The target, a bacterial GIY-YIG catalytic domain protein: MKYVYLLQRIRFTRQHYIGITRNLRDRLKQHNAGKSPHTAKYRPWKLIVALYFDDDEQAMTFKRYLQNRLWFRVSQTSLLVRA

The starting design, a minibinder of 94 residues: QEFDAEEILRAFLIVLRELMQYNGADEESYERAAKKVRRIIKEFSREHGDSSDSLIRFLERIPRVFEVLVPGYEYSFHFDPSTGTLIFRFRPRQ

Modelled complex:
């Protein structure tokens, strides 16, 4: 898996999702087609940035790092509480 | 086009902050770097206009900002029209 990517919810720009994939186009289509249970409820999504890593282990480590950042954790929970 | 100058700046700053802090930089170091990046992009937009194509081509030619701020990595930046996404590629230097 090569890309660590950040989605932004189009209707609520404070809500984000972090994922990993080898194919950004296919994965974005799957999210917006409702084929991923964690993102289907909050469609549609926009892909705002992707980071490409040659090393799959580095990609996975960086994804976990991003998921533990405070801004990301607040972004995930604030819309669930106040949407 | 999906991006304007403000969105490109935000994408650069997201990548910059997370990579710097992942590599041990403190918040003050990031804030100084972010100020420099904002100045460079603002000056480019003032001189050359704010078209996303022009700014993307400019940023593709100055990866040194990231390489100075996050040493030990080689990186490039490009716009992927198939997804409308800014892609940052990172490769450890050997």

The site has two parts. A largely hydrophobic target strand, Lys46 to Phe53, pairs with the binder's second strand. Beside it, target Thr61, Phe62, Tyr65, Leu66, Arg69 and Trp71 form a mostly helical patch that meets the binder's first helix. All structures and outcomes here are computed predictions, untested by experiment.

Each round makes substitutions in the best binder so far, called the reference, which is at first the starting design.

Round 1. Binder Glu2 and Pro92 only graze target Lys46 and Gln58 respectively, while Leu86 pairs its backbone with target Ala50. Would one anticipate weaker binding with Glu2 to Phe, Leu86 to Ala and Pro92 to Tyr?

Prediction: Yes, weaker binding is anticipated, and the variant has no reliable placement. Alanine can still make backbone hydrogen bonds, but may support the strand less well.

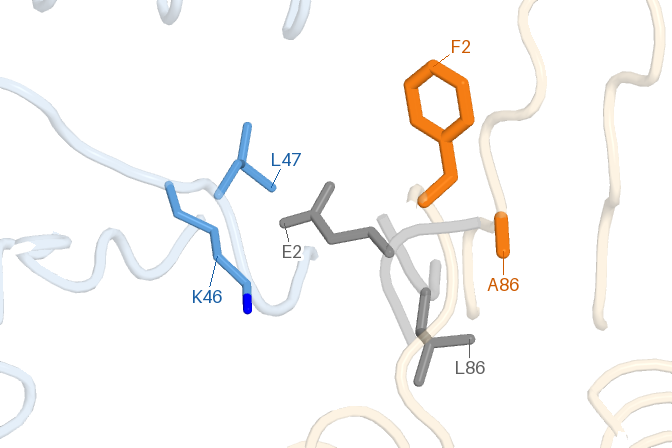
Leu86 to Ala and Glu2 to Phe, overlaid on the reference pose near target Lys46 and Leu47, with old side chains gray, new ones orange and target residues blue. In every panel, a dashed line is a polar contact in that particular model; the text follows the consensus of the predictions, so the two can differ.

Round 2. Binder Phe3 rests on target Ile48, Tyr22 lies against target Thr61, Phe62 and Tyr65, and Leu86 pairs with target Ala50. Will the target be bound less tightly after Phe3 to Trp, Tyr22 to Val and Leu86 to Trp?

Prediction: Yes, far less tightly. No dependable complex emerges. Valine probably cannot cover the surface that tyrosine does, though either bulky tryptophan could also interfere.

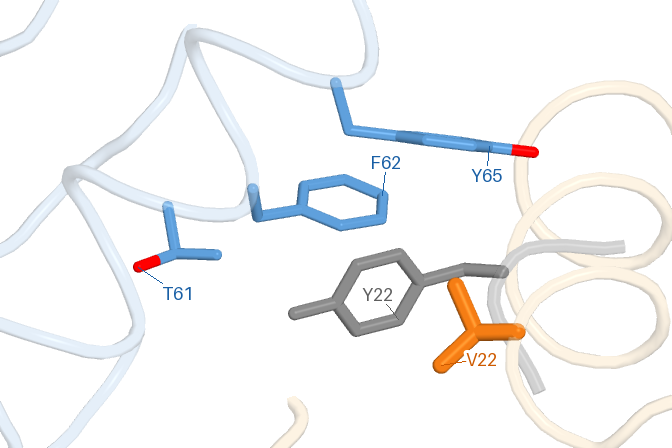
Tyr22 to Val, overlaid on the reference pose beside target Thr61, Phe62 and Tyr65.

Round 3. Binder Glu7 forms a salt bridge with target Lys46, Val15 touches target Leu51, and Arg89 lies on target Tyr52. Is the interaction likely to be reinforced by Glu7 to Val, Val15 to Thr and Arg89 to Ala?

Prediction: No, likely undermined, with the binder's position left uncertain. Threonine brings a hydroxyl to a greasy contact, and the other substitutions remove charge and packing surface, so any of them may contribute.

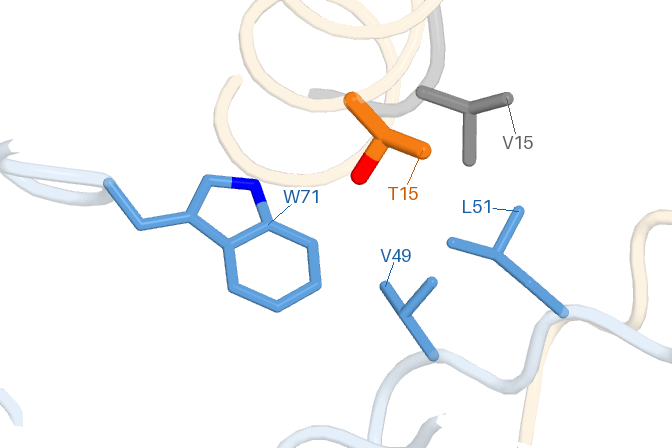
Val15 to Thr, with target Val49, Leu51 and Trp71.

Round 4. Binder Glu2 brushes target Lys46, Glu7 bridges to that same lysine, and Phe90 presses on target Leu51. Are Glu2 to Gln, Glu7 to Arg and Phe90 to His neutral for binding?

Prediction: No, they are strongly detrimental. The modelled arrangement is unreliable, but arginine may repel the lysine, and polar histidine may suit leucine poorly.

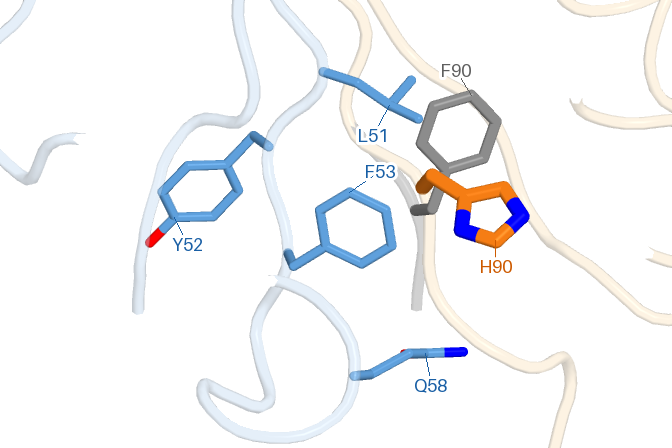
Phe90 to His, with target Leu51, Tyr52, Phe53 and Gln58.

Round 5. Binder Phe3 contacts target Ile48, Tyr22 sits on the helical patch, and Arg91 forms a salt bridge with target Asp54. Do Phe3 to Val, Tyr22 to Val and Arg91 to Ile undermine what the reference does well?

Prediction: Yes, they undermine it severely, leaving no clear docking. Losing aromatic surface and a charge pair together is a plausible cause.

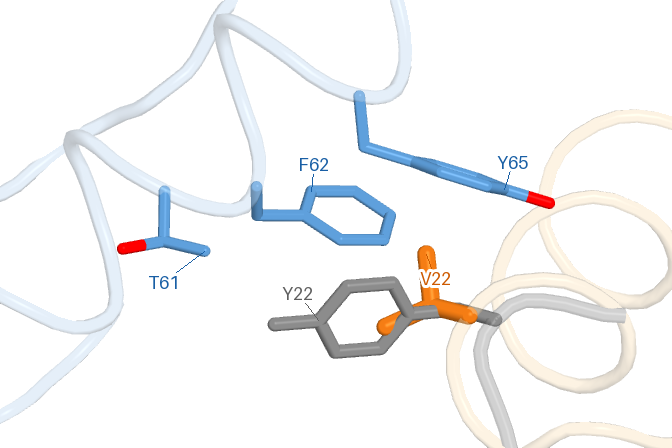
Tyr22 to Val, superimposed on the reference pose with target Thr61, Phe62 and Tyr65.

Round 6. Binder Ile14 just reaches target Leu6, Thr85 contacts target Leu47 and Val49, and Phe90 meets target Leu51. Would one anticipate weaker binding with Ile14 to Met, Thr85 to Met and Phe90 to Tyr?

Prediction: Yes, weaker binding is anticipated. There are no trustworthy contacts to explain it, although giving up threonine, whose beta-branched side chain favors strands, could matter.

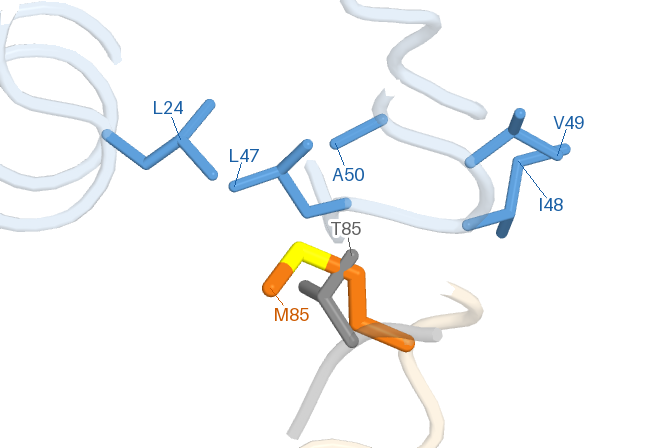
Thr85 to Met, with target Leu24 and Leu47 through Ala50.

Round 7. In the binder's pairing strand, Ile87 touches target Tyr3 and Leu24, Phe88 target Val49, and Phe90 target Leu51. Will the target be bound less tightly after Ile87 to Phe, Phe88 to Val and Phe90 to Val?

Prediction: No, far more tightly, and this variant becomes the reference. Phe87 lies against target Leu24 and Ala50. Val88 keeps the backbone hydrogen bonds to target Ala50 and Tyr52 and now meets Leu51. Val90 adds backbone pairing with target Tyr52 and rests on Phe53, while binder Arg89 gains a salt bridge to target Asp54. Compact, strand-favoring valines probably let the backbones zip together further, though their share cannot be separated from that of Phe87.

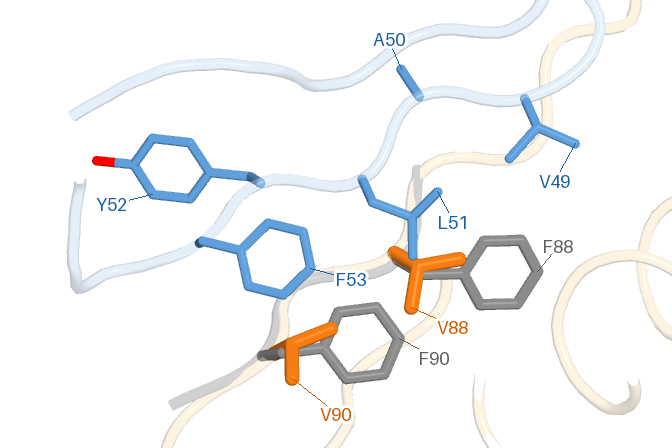
Phe88 to Val and Phe90 to Val, along target Val49 through Phe53.

Round 8. Binder Glu7 now only skims target Lys46, Phe87 covers target Leu24 and Ala50, and Val90 engages target Tyr52 and Phe53. Is the interaction likely to be reinforced by Glu7 to Met, Phe87 to Val and Val90 to Asn?

Prediction: No, likely greatly undermined, with no settled binding mode. Asparagine is polar and a poor strand former, which may loosen the pairing, and shrinking Phe87 may cost packing.

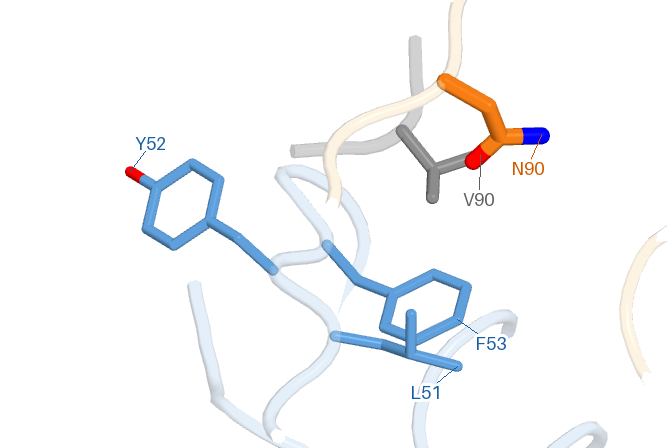
Val90 to Asn, with target Leu51, Tyr52 and Phe53.

Round 9. Binder Glu18 bridges to target Arg69 and hydrogen bonds to Trp71, Tyr22 bonds with target Tyr65, and Arg89 engages target Tyr52 and Asp54. Are Glu18 to Ala, Tyr22 to Phe and Arg89 to Val neutral for binding?

Prediction: Yes, roughly neutral, so the reference stays. Ala18 nestles against target Phe62, Leu66 and Trp71, Phe22 keeps the ring's packing, and Val89 still touches target Tyr52. The lost polar bonds seem dispensable, or are offset by new ones, such as a salt bridge from binder Arg91 to target Asp54.

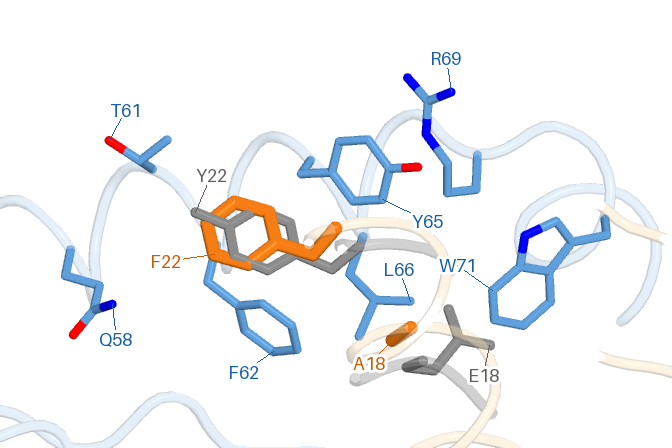
Glu18 to Ala and Tyr22 to Phe, with target Phe62, Tyr65, Leu66, Arg69 and Trp71.

Round 10. Binder Glu18 and Gln21 both hold target Arg69, and Val88 sits on target Leu51. Do Glu18 to Gln, Gln21 to Tyr and Val88 to Phe undermine what the reference does well?

Prediction: Yes, they undermine it badly, and the binder cannot be placed with confidence. Since round 9 tolerates losing the charge of Glu18, suspicion falls more on phenylalanine crowding the paired strands.

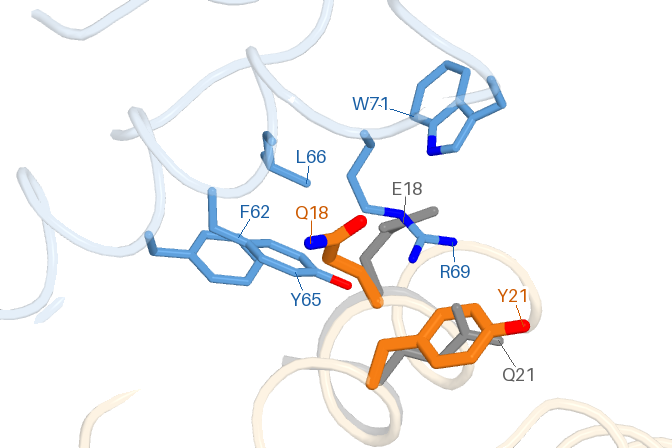
Glu18 to Gln and Gln21 to Tyr, overlaid on the reference pose near target Tyr65, Arg69 and Trp71.

Round 11. Binder Glu7 skims target Lys46, Ile14 contacts target Leu6, and Val70, in a loop, has no lasting target partner. Would one anticipate weaker binding with Glu7 to Tyr, Ile14 to Phe and Val70 to Ile?

Prediction: No, one would anticipate better binding, and all three substitutions enter the reference. Phe14 spreads across target Leu6, Val49, Leu79 and Leu80. That wider hydrophobic contact is the likeliest reason, as Tyr7 only brushes target Lys46 and Ile48, and Ile70 makes no steady contact.

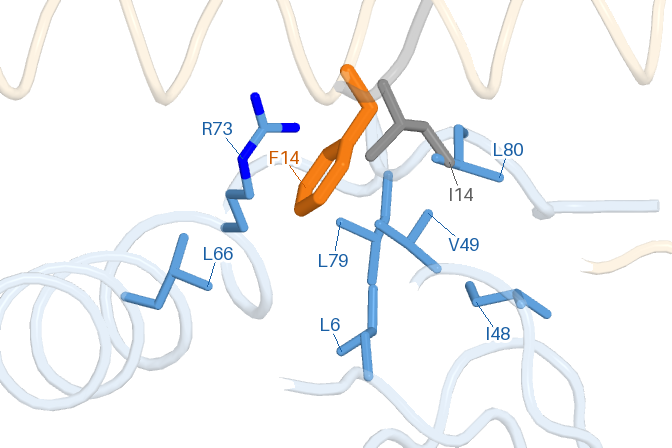
Ile14 to Phe, with target Leu6, Val49, Leu79 and Leu80.

Round 12. Binder Gln21 hydrogen bonds to target Arg69 and Tyr22 to target Thr61, while Gly84 grazes target Leu47 and Ile48. Will the target be bound less tightly after Gln21 to Asp, Tyr22 to Phe and Gly84 to Ala?

Prediction: No, about equally tightly, and nothing is carried forward. Asp21 forms a salt bridge with target Arg69 and a hydrogen bond with Tyr65, Phe22 retains the aromatic packing, and Ala84 remains marginal. The ring of Tyr22 again seems to matter more than its hydroxyl.

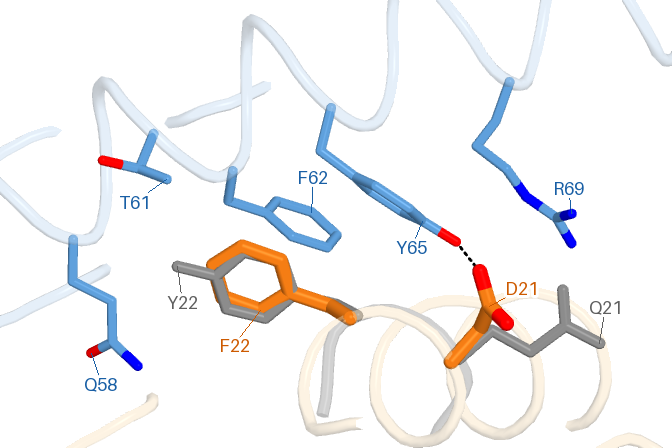
Tyr22 to Phe and Gln21 to Asp, with target Thr61, Phe62, Tyr65 and Arg69.

Round 13. Binder Ala11 scarcely reaches target Leu80, Phe14 covers the cluster around target Leu6, and Gly84 grazes target Leu47 and Ile48. Is the interaction likely to be reinforced by Ala11 to Leu, Phe14 to Met and Gly84 to Ala?

Prediction: Yes, likely reinforced, and this is the new reference. Leu11 reaches target Ile48, and binder Thr85 gains packing against target Ile48 and Val49. Met14 keeps only target Leu6, and Ala84 adds little direct contact. Better coverage of the hydrophobic strand may outweigh the lost ring, though no single substitution can be credited.

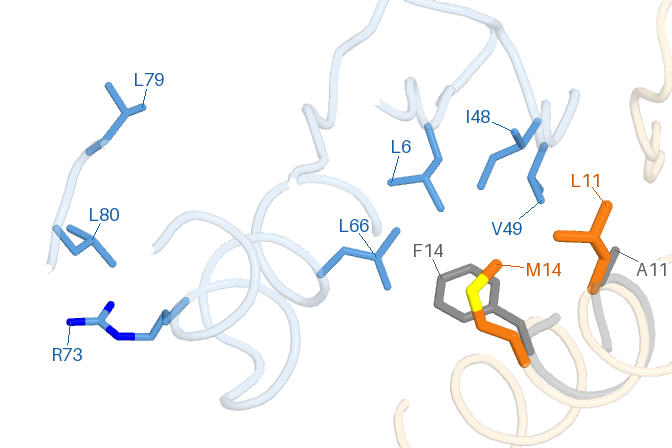
Phe14 to Met and Ala11 to Leu, with target Leu6, Ile48, Val49 and Leu80.

Round 14. Binder Tyr7 lightly touches target Gln8, Lys46 and Ile48, Leu86 pairs with target Ile48 and Ala50, and Arg89 engages target Tyr52 and Asp54. Are Tyr7 to Ser, Leu86 to Phe and Arg89 to Asn neutral for binding?

Prediction: No, they are highly detrimental. Phe86 keeps its backbone bonds, but Ser7 loses steady contact, and Asn89 gives up the salt bridge and hardly reaches target Tyr52. Binder Met14 also leaves target Leu6. Thinner packing in several places probably adds up.

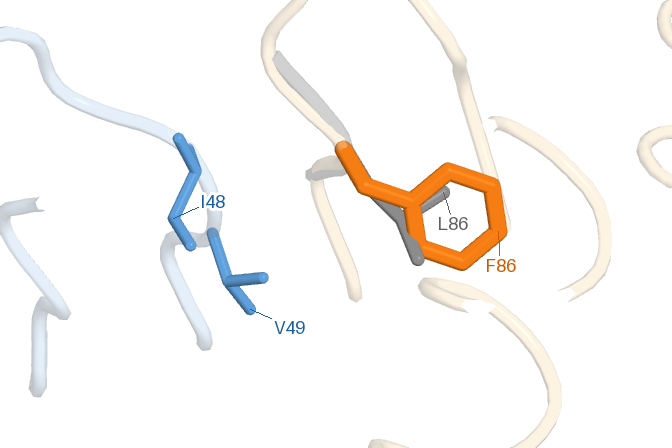
Leu86 to Phe, with target Ile48 and Val49.

Round 15. Binder Met14 rests on target Leu6, Gln21 bonds to target Arg69, and Val88 meets target Leu51. Do Met14 to Leu, Gln21 to Tyr and Val88 to Ile undermine what the reference does well?

Prediction: No, the variant keeps pace, without replacing it. Leu14 only brushes target Leu6, Tyr21 lies against target Arg69, and Ile88, also beta-branched, reproduces valine's contacts. Tolerance of Tyr21 here strengthens the case against Phe88 in round 10.

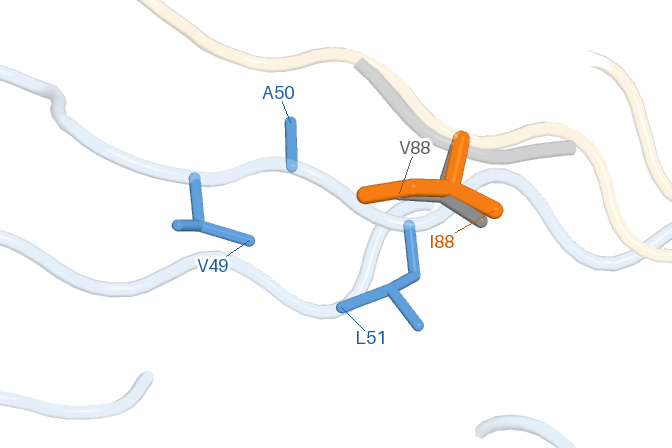
Val88 to Ile, with target Val49, Ala50 and Leu51.

Round 16. Binder Glu18 makes polar contacts with target Tyr65, Arg69 and Trp71, Tyr22 covers target Thr61, Phe62 and Tyr65, and Val88 meets target Leu51. Would one anticipate weaker binding with Glu18 to Pro, Tyr22 to Trp and Val88 to Ile?

Prediction: Yes, weaker binding is anticipated. Yet Pro18 touches the residues that alanine does in round 9, Trp22 extends to target Phe53 and Gln58, and Ile88 keeps its pairing. These contacts do not explain the loss, so proline may strain the helix, or tryptophan may be too large.

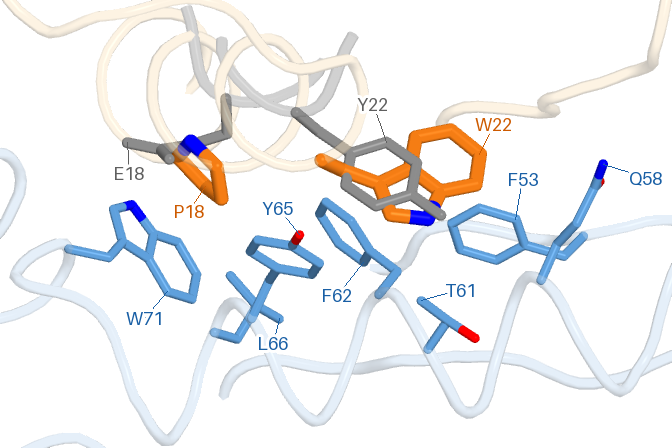
Glu18 to Pro and Tyr22 to Trp, with target Phe53, Gln58, Phe62, Tyr65 and Trp71.

Round 17. Binder Gln21 bonds to target Arg69, Thr85 bonds to the backbone of target Leu47, and Arg89 engages target Tyr52 and Asp54. Will the target be bound less tightly after Gln21 to Ile, Thr85 to Val and Arg89 to Tyr?

Prediction: No, about equally tightly, and the reference stands. Ile21 contacts target Tyr65 and Arg69, Val85 target Leu47 and Val49, and Tyr89 target Tyr52. Packing apparently covers for the lost polar bonds, perhaps helped by a new salt bridge from binder Glu27 to target Arg69.

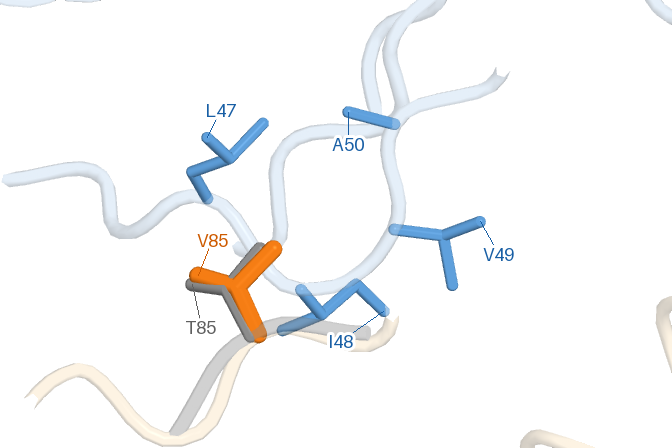
Thr85 to Val, with target Leu47 through Ala50.

Round 18. Binder Tyr7 skims target Lys46, Tyr22 sits on the helical patch, and Arg89 engages target Tyr52 and Asp54. Is the interaction likely to be reinforced by Tyr7 to Arg, Tyr22 to Phe and Arg89 to Gln?

Prediction: No, likely undermined. Arg7 puts a positive charge beside target Lys46, Phe22 keeps its packing, and Gln89 holds only target Tyr52. Repulsion is a reasonable suspect, since round 9 tolerates both Phe22 and the loss of the Arg89 salt bridge.

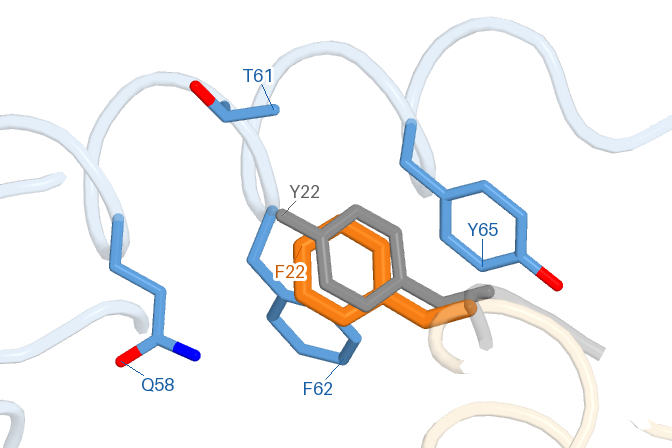
Tyr22 to Phe, with target Gln58, Thr61, Phe62 and Tyr65.

The best design overall comes from round 13: QEFDAEYILRLFLMVLRELMQYNGADEESYERAAKKVRRIIKEFSREHGDSSDSLIRFLERIPRVFEVLIPGYEYSFHFDPSTATLFVRVRPRQ

It differs from the start at Tyr7, Leu11, Met14, Ile70, Ala84, Phe87, Val88 and Val90, and is predicted to bind far better, through a confidently modelled interface.

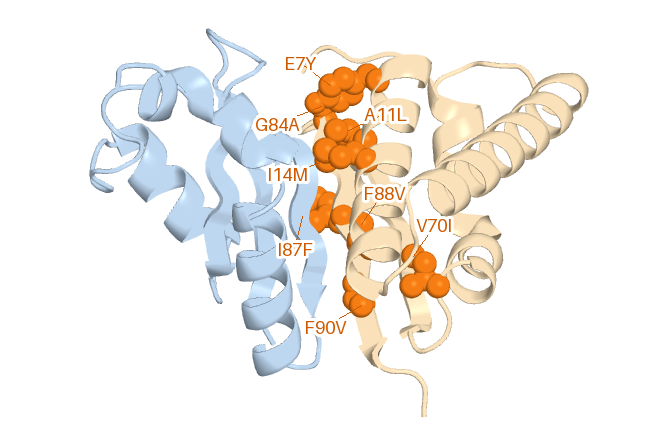
The final complex, with the target pale blue, the binder pale orange and side chains that differ from the start as orange spheres.

What, then, does this target want? The predictions favor a binder strand whose residues 86, 88 and 90 pair with the target backbone from Ile48 to Asp54. They prefer valine or isoleucine at binder position 88 and valine at 90, alongside Phe87, with a side chain at 89 that can lie on target Tyr52. On the binder helix, they favor hydrophobic residues at 11, 14, 15 and 19, and tyrosine or phenylalanine at 22. Individual polar bonds from binder side chains 18, 21, 85 and 89 appear replaceable.

Because the substitutions come in groups, the warnings are inferences. In the binder, the predictions argue against aromatic bulk at 88 or 90, polar residues at 90, valine at 22, proline within the helix, and a positive charge at 7, next to target Lys46.